# A nanobody against phosphopantetheine adenylyltransferase

The surface this nanobody covered on phosphopantetheine adenylyltransferase, an enzyme of coenzyme A synthesis from Actinomycetaceae, combined a helical face with neighbouring loops. The helical face mixed aromatic, aliphatic and polar side chains, while the loops were largely polar. All structures and binding outcomes here are in silico predictions, with nothing measured at the bench.

The target sequence: MTCALIAGSFDPITLGHLDLVMRASRFSEDIVVAVGMNSAKNYRFTHDQRLHMVQAVLAHFPKVRVMRMDTTLLECALEVGADVVVKGVRTGADLDWELVQATVNRDFGDIETLLMPTRPELAIVSSSLVRELLTQGMDISRYVPAAIIPLMTDNEASEKRPTLK

The starting nanobody: QVQLQESGGGLVQAGGSLRLSCAASGNTYAYYVLGWYRQAPGKEREFVAAINKEGKTIYADSVKGRFTISRDNAKNTVYLQMNSLKPEDTAVYYCASIEYRYWGQGTQVTVSS

Backbone model:
């Protein structure tokens, strides 16, 4: 039984992430989706918000376990007993970077990396696009699972907002 | 907030040596695997070397035996000792957080023949 690890910031989770998880389920019966706490990134949503959104999308899939990732990718992979890390690839520049990362995963952690080409229709879909559209007040419903839309507005309502116009 | 600051670049004659340093500051979460890339004029950025917190290392074939990566975990500082330098080692050298794809500003290394 292969344990697959899919890690990311999920800020927020997108239809691209959902597709990757669904495609991984074709070869793995145990998929760990790990929501990172990498504070090197400037997150739009808190770690708890991101975890909650991922759970809302994925918790009903019997093959999927959702968890916080408080550690590095390699430490997380060891902790959950992952056999493979699964990553989506959109461009040639992404591939070059991911090949180095795959070498690091193998040599430092004895973990294989599976690179899955992103479907053409999802190539534009990214968390950074969604965050940009949110900043501009634009509709994001075509890029994210419907389940998280109410969670994004509810969470925003609990935060202080600038009142300047 | 990740800050990677390279230093130690400069001009050196072929056959010479330089030692690059990279001070990593801010959140240490992203610093488990640190390393170096380089980019020569008109070429794509290429991997040079990486080191994890336990001291395990990876080198590109082009630098094996000439370059040595090391780190000081207490200071979150990574070093690249470059020996037997060749003109083809001329490039901007970038310190990187390998797992998270963050880069420093780069430091120029120029090897004259």

Numbering runs sequentially along each chain, without an antibody numbering scheme. Every substitution was in the binder, and each variant was compared with its parent, the best design up to that point.

At the start, the binder's CDR1 lay against target loop residues Met37 to Ser39 and Asp70 to Thr72. CDR2 covered the target's Thr103, Val104, Asp107 and Phe108, while CDR3 and the framework met its Trp97.

## CDR1 and CDR3 along the loops and helix

With Tyr29Met in CDR1 and Tyr100Glu in CDR3, predicted affinity rose. Tyr29 had rested on the target's Met37, Asn38, Asp70 and Thr71, hydrogen bonding to the Thr71 backbone, whereas methionine found no lasting partner. Glu100 exchanged the tyrosine's contact with target Asn38 for a salt bridge to Lys41. That charge pairing may have helped, but the two changes were not separated. This variant became the parent.

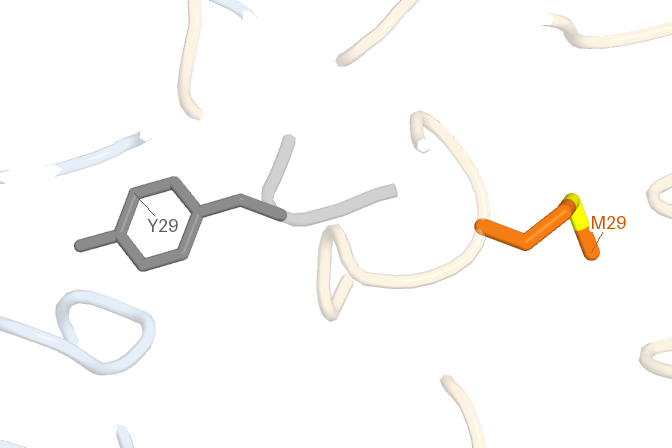
Tyr29Met, with the old binder laid onto the new pose and no target residue near enough to draw; close-ups show old side chains in gray, new ones in orange and target residues in blue. The close-ups each come from a single predicted structure, whose polar contacts are dashed; the text goes by what most predictions agree on, which may be fewer bonds.

Val33Leu in CDR1 and Arg101Val in CDR3 were predicted to diminish binding sharply. Val33 had fitted against the target's Val104 and Phe108, and Arg101 had lain on its Trp97 while pairing with Asp94. Leucine needs more room and valine cannot form a salt bridge, but without a reliable model of the complex, either explanation remained a guess.

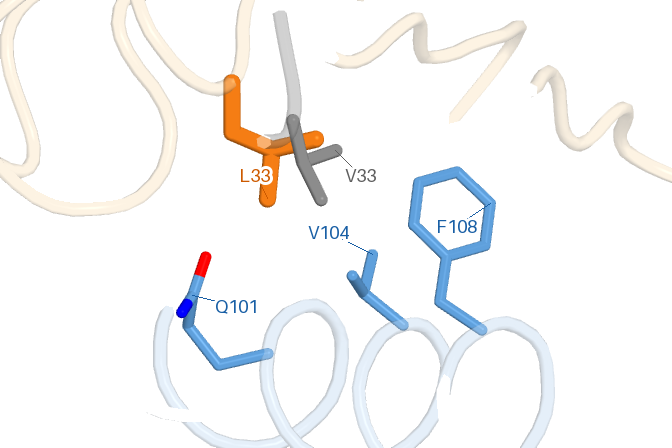
Val33Leu beside target Gln101, Val104 and Phe108.

Ser97Pro and Glu99Asp, both in CDR3, sent predicted affinity steeply down. In this parent, Ser97 only grazed the target's Trp97, and Glu99 only brushed Thr72, Leu73, Leu74 and Gln101. Such light contacts did not explain the loss of a credible pose. Proline may have distorted the base of the loop.

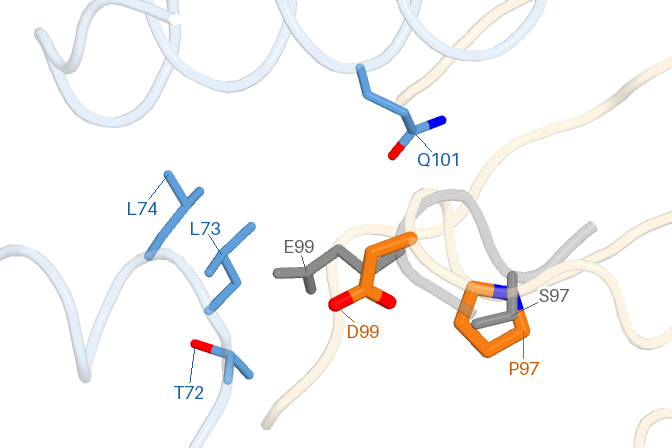
Glu99Asp and Ser97Pro, with target Thr72, Leu73, Leu74 and Gln101.

When CDR3 received Glu100Tyr and Arg101Asn, predicted affinity fell heavily. Tyr100 returned to the target's Asn38 and Asn101 still touched its Trp97, but the salt bridges to Lys41 and Asp94 were both gone. Two framework contacts also vanished, from Tyr37 to target Val100 and from Trp103 to target Trp97. New contacts from binder Ile98 and Tyr102 apparently did not compensate.

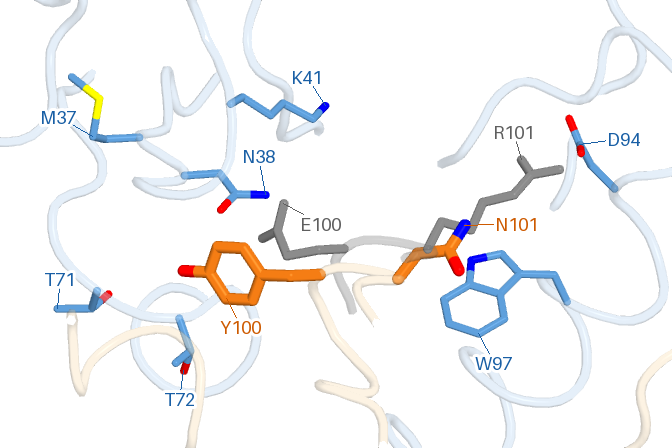
Glu100Tyr and Arg101Asn among target residues including Asn38, Lys41, Asp94 and Trp97.

## CDR2 and CDR3 on the helical face

The combination of Ala30Ile, Tyr31Leu, Ile58Leu and Arg101Pro was predicted to diminish binding. In CDR1, Ile30 just reached the target's Ala40 and Thr72, while position 31 stayed out of contact. In CDR2, Leu58 kept the isoleucine's contacts with target Thr103 and Phe108 but dropped Val104 and Asp107. Pro101 retained target Trp97 without the salt bridge to Asp94. Either loss could have contributed.

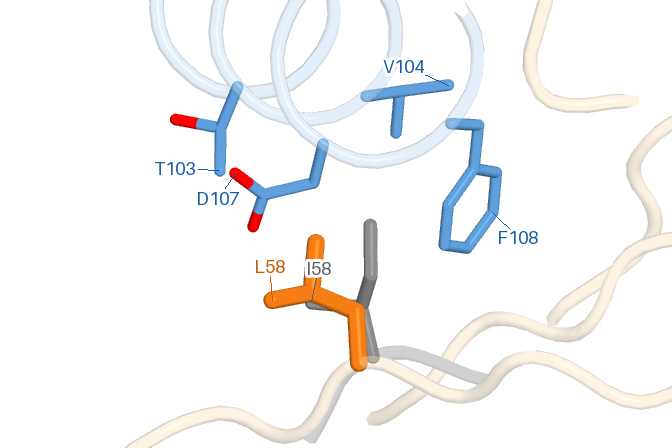
Ile58Leu against target Thr103, Val104, Asp107 and Phe108.

Tyr32Ala, Asn52Ser, Ile58Leu and Glu99Arg together raised predicted affinity. Where Glu99 had made only glancing contact, arginine hydrogen bonded to the target's Gln101 and Asn105 and lay against Val104. Its long chain and hydrogen-donating tip seemed well suited to this mix of amides and hydrocarbon, although no single change could be credited.

Ala32 gave up the tyrosine's packing on target Thr72 and Leu74, Ser52 stayed on Phe108, and Leu58 again covered Thr103 and Phe108. The binder also gained hydrogen bonds from Lys56 to the target's Phe108 backbone and from the Ile98 backbone to Gln101, while Val33 and Tyr37 lost some packing. All four substitutions were carried forward.

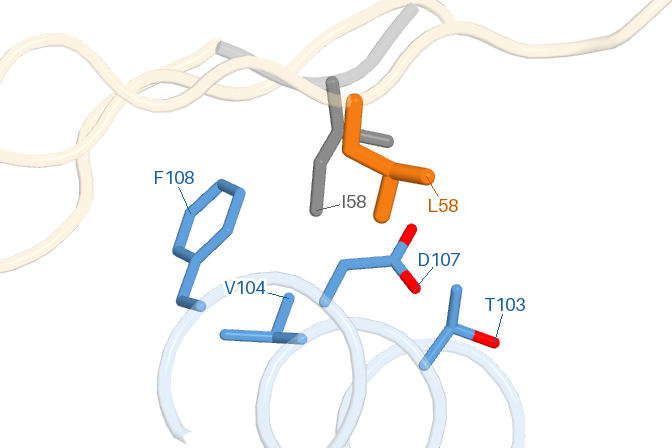
Ile58Leu, shown with target Thr103, Val104, Asp107 and Phe108.

After Ala50Pro in CDR2 and Ile98Phe in CDR3, predicted affinity plunged, and the complex could not be modelled reliably. Ala50 had scarcely reached the target's Phe108, and Ile98 had bonded to its Gln101 through the backbone. Phenylalanine can make the same backbone bond, so any harm from it probably lay in side-chain shape. Proline could also have disturbed the CDR2 strand.

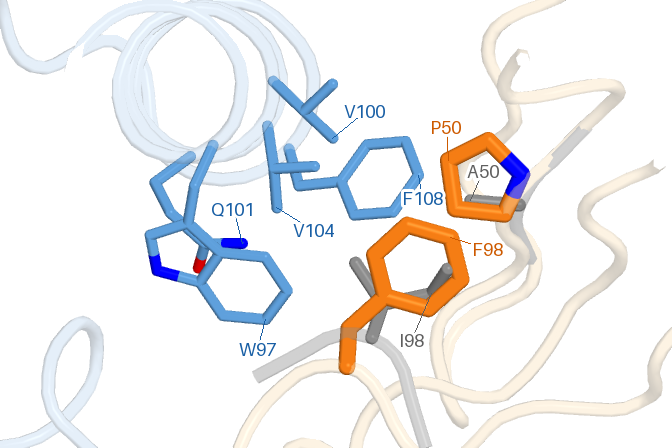
Ile98Phe and Ala50Pro laid onto the parent's pose, near target Trp97, Val100, Gln101, Val104 and Phe108.

Ile51Thr, Leu58Tyr, Arg99Lys and Arg101Ser were predicted to diminish binding greatly, leaving no dependable pose. In the parent, Ile51 skimmed the target's Phe108, Leu58 covered Thr103 and Phe108, and Arg101 rested on Trp97, no longer pairing with Asp94. Lysine kept the charge at position 99 but lacked the branched tip with which arginine had bonded to target Gln101 and Asn105. That was one possible cause among four.

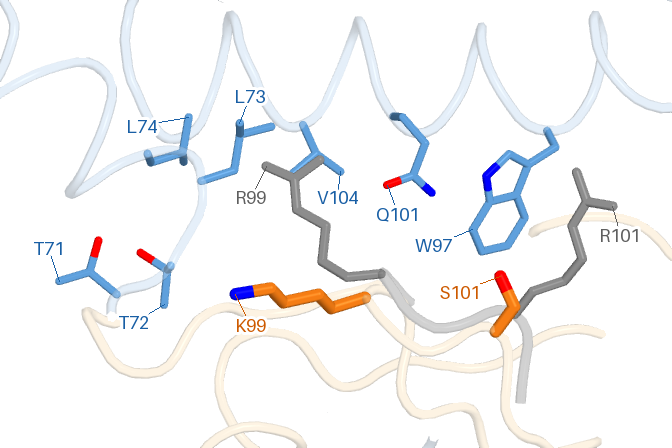
Arg99Lys and Arg101Ser laid onto the parent's pose, with target residues including Leu73, Trp97, Gln101 and Val104.

## The loop around target Asn38 and the helix beside it

Ala30Ile and Tyr31Leu, now without companions, were predicted to boost binding. Isoleucine settled onto the target's Ala40, a small nonpolar patch with which alanine had made no steady contact. Position 31 remained off the interface. Binder Asn27 added a hydrogen bond to target Asn38, and framework Glu44 no longer sat near the like-charged target Asp96.

The pair joined the parent. Since it and Ile58Leu had now each appeared in an improved design, Arg101Pro became the likeliest cause of the earlier decline, though the parents differed.

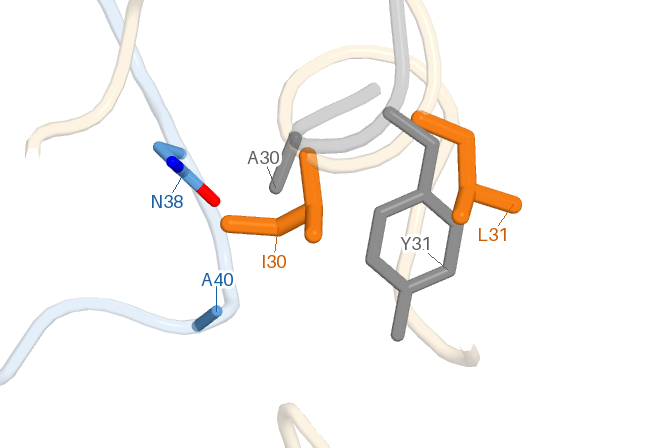
Ala30Ile and Tyr31Leu beside target Asn38 and Ala40.

Leu58Ile and Glu100Tyr, both reversions, left predicted affinity about level. Isoleucine regained the target's Val104 and Asp107, while tyrosine replaced a hydrogen bond to Asn38 and the Lys41 salt bridge with simple packing on Asn38. The effects may have cancelled, or both may have been small. Either way, that salt bridge looked dispensable here, casting more suspicion on Arg101Asn in the earlier pairing with Glu100Tyr. The parent was retained.

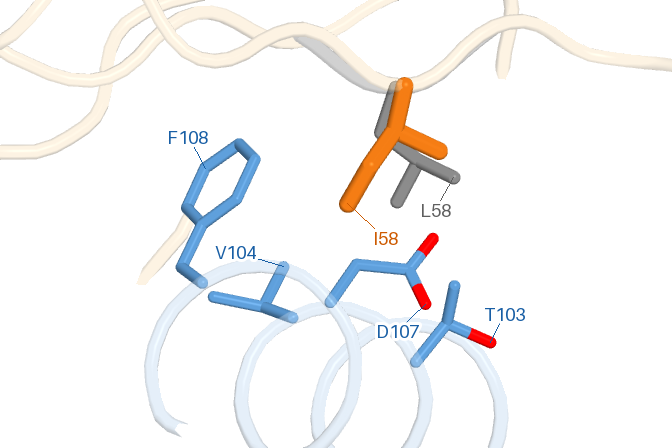
Leu58Ile facing target Thr103, Val104, Asp107 and Phe108.

Another two reversions, Met29Tyr and Arg99Glu, brought a large fall in predicted affinity. Met29 had by now settled against the target's Asn38, Thr71 and Thr72, and tyrosine shifted to Asp70, Thr71 and Thr72. Glu99 lost the arginine's hydrogen bonds to target Gln101 and Asn105 and its packing on Val104, making only faint contacts. This looked like the greater loss, and renewed packing by binder Val33 and Tyr37 did not make up the difference.

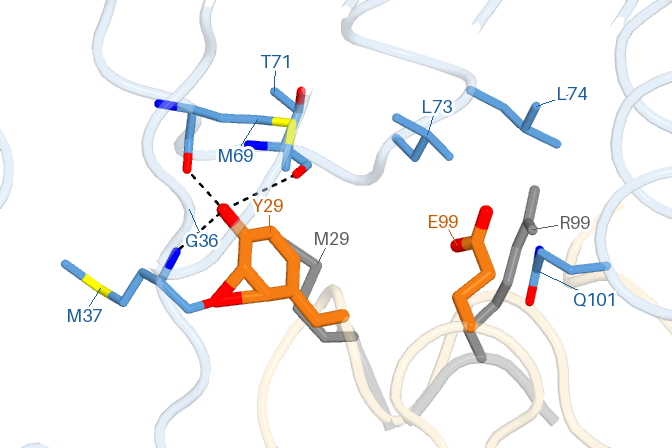
Met29Tyr and Arg99Glu, with target residues including Met37, Thr71, Leu73, Leu74 and Gln101.

Predicted affinity also dropped steeply with Asn27His, Met29Thr, Val33Phe and Lys56Phe. These altered both ends of the interface: Asn27 had hydrogen bonded to the target's Asn38 and Ser39, Met29 had lain on its loops, and Val33 and Lys56 had both touched its Phe108. Two extra rings might have crowded that spot, but no trustworthy pose emerged to show it.

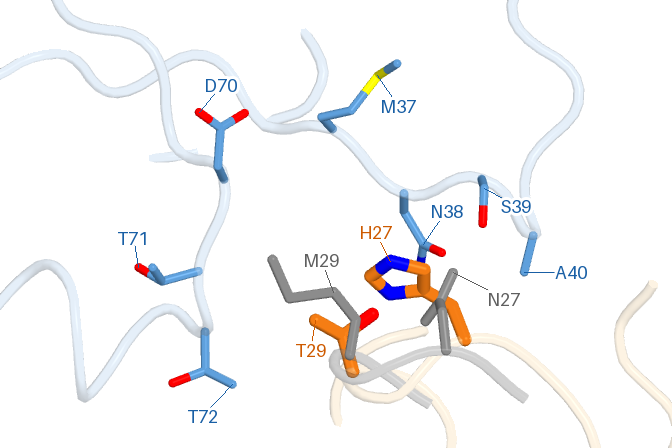
Met29Thr and Asn27His by target Met37 to Ala40 and Asp70 to Thr72.

## Around target Phe108 and Gln101

Lys56Arg in CDR2 and Glu100Pro in CDR3 were predicted to diminish binding severely, and the docking became uncertain. Lys56 had lain on the target's Phe108 and bonded to its backbone, something arginine could in principle also do. Glu100 had engaged target Asn38 and Lys41. Because tyrosine had been tolerated there in this parent, any harm from proline more plausibly came from constraining the backbone than from removing the charge.

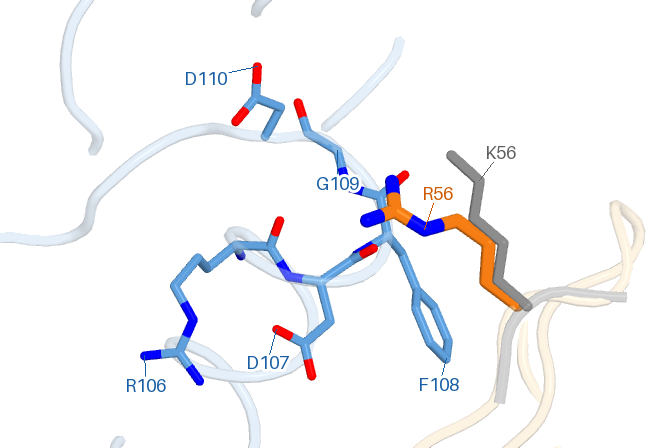
Lys56Arg laid onto the parent's pose, next to target Arg106 through Asp110.

With Val33Leu and Ile98Lys, predicted affinity fell far below the parent's. Val33 had touched the target's Phe108, and the Ile98 backbone had bonded to its Gln101. No reliable pose was found, as in both earlier variants that enlarged position 33. Space there may have been tight, or a charge at 98 may have unsettled CDR3.

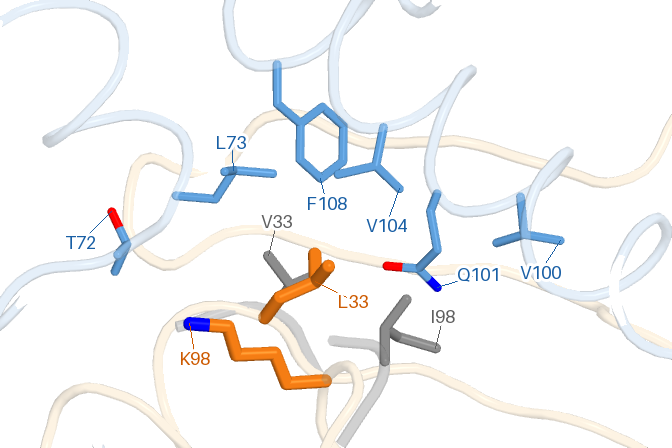
Ile98Lys and Val33Leu laid onto the parent's pose, near target residues including Val100, Gln101, Val104 and Phe108.

Lys56Phe plus Arg99His lowered predicted affinity substantially. Phe56 still lay on the target's Phe108 but could not make the lysine's hydrogen bond. The shorter His99 kept a bond to target Asn105 and leaned on Leu73 and Leu74, giving up Gln101 and Val104. Binder Asn27 also lost its bond to target Ser39. Although binder Ala32, Val33 and Tyr37 gained packing, it seemed a poor exchange for those hydrogen bonds.

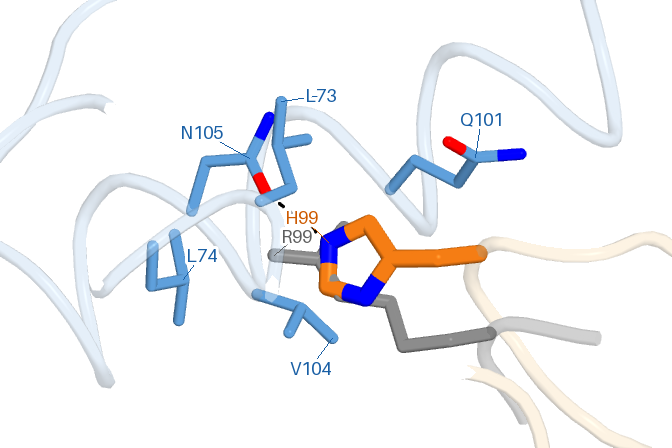
Arg99His among target Leu73, Leu74, Gln101, Val104 and Asn105.

Met29Asn and Ile98Ser caused a deep drop in predicted affinity, with no convincing complex. Asparagine offered less nonpolar surface than the methionine that had covered target Asn38, Thr71 and Thr72. Ile98 had bonded to target Gln101 through its backbone, yet aromatic, charged and small polar replacements had now all accompanied large losses. Its branched side chain may have helped hold CDR3 in shape.

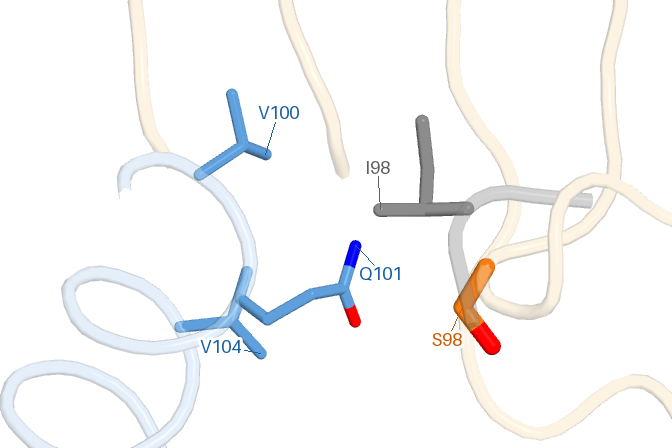
Ile98Ser laid onto the parent's pose, with target Val100, Gln101 and Val104.

Asn27Ser, Ile30Glu, Leu58Tyr and Arg101Tyr were predicted to diminish binding drastically. The original residues had engaged, respectively, the target's Asn38 and Ser39, Ala40, Thr103 and Phe108, and Trp97. Serine shortened a hydrogen-bonding side chain, glutamate put charge at a nonpolar contact, and the tyrosines added rings. The pose was too uncertain to apportion blame.

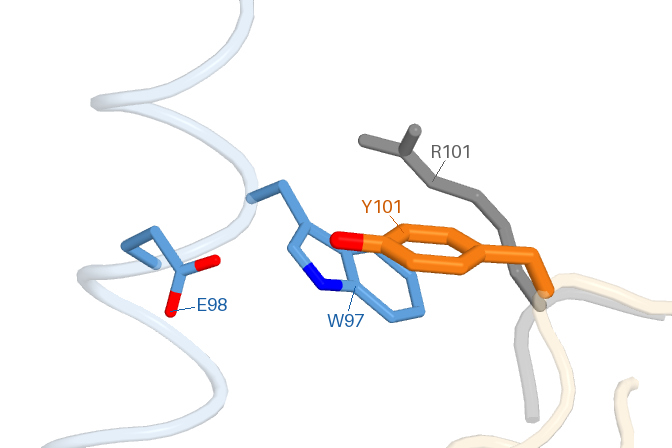
Arg101Tyr laid onto the parent's pose, beside target Trp97 and Glu98.

## The interface as a whole

The best design carried Tyr29Met, Ala30Ile, Tyr31Leu, Tyr32Ala, Asn52Ser, Ile58Leu, Glu99Arg and Tyr100Glu. Its predicted affinity was far above that of the starting nanobody, and its interface was modelled with confidence.

Its sequence: QVQLQESGGGLVQAGGSLRLSCAASGNTMILAVLGWYRQAPGKEREFVAAISKEGKTLYADSVKGRFTISRDNAKNTVYLQMNSLKPEDTAVYYCASIRERYWGQGTQVTVSS

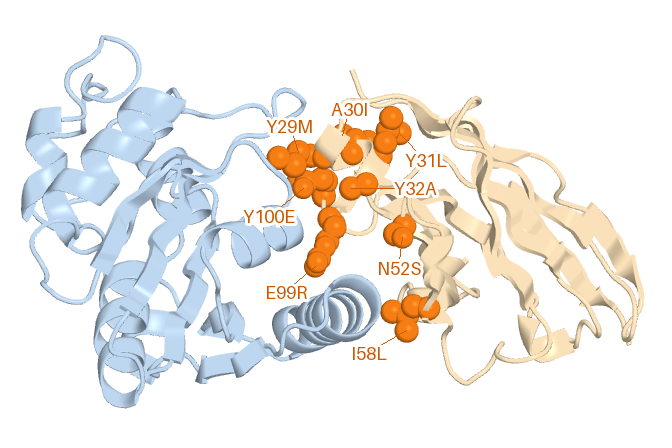
The whole final complex, with the target pale blue, the binder pale orange and side chains that differ from the start as orange spheres.

Substitutions always came in groups, so preferences at single positions remain inferences. On the helical face, the predictions favored arginine at binder position 99, reaching the target's Gln101, Val104 and Asn105. They also favored keeping Ile98, whose backbone bonded to target Gln101, and Arg101 against target Trp97. Around the target's Phe108, the preferred binder residues were a compact Val33, a small polar residue at 52, Lys56 for its hydrogen bond, and leucine or isoleucine at 58. Framework Phe47 covered target Val100.

Along the target's loops, the predictions favored binder Asn27 bonding to Asn38 and Ser39, a flexible Met29 over Asn38, Thr71 and Thr72, and a nonpolar Ile30 on Ala40, whose backbone also bonded to binder Tyr102. Binder position 100 accepted glutamate, paired with target Lys41, or tyrosine when Ile58 accompanied it.

The predictions argued against prolines in CDR3 or at position 50, larger residues at 33, aromatic rings at 56 or 58, and any tested replacement of Ile98, Arg99 or Arg101, even the charge-preserving lysine at 99.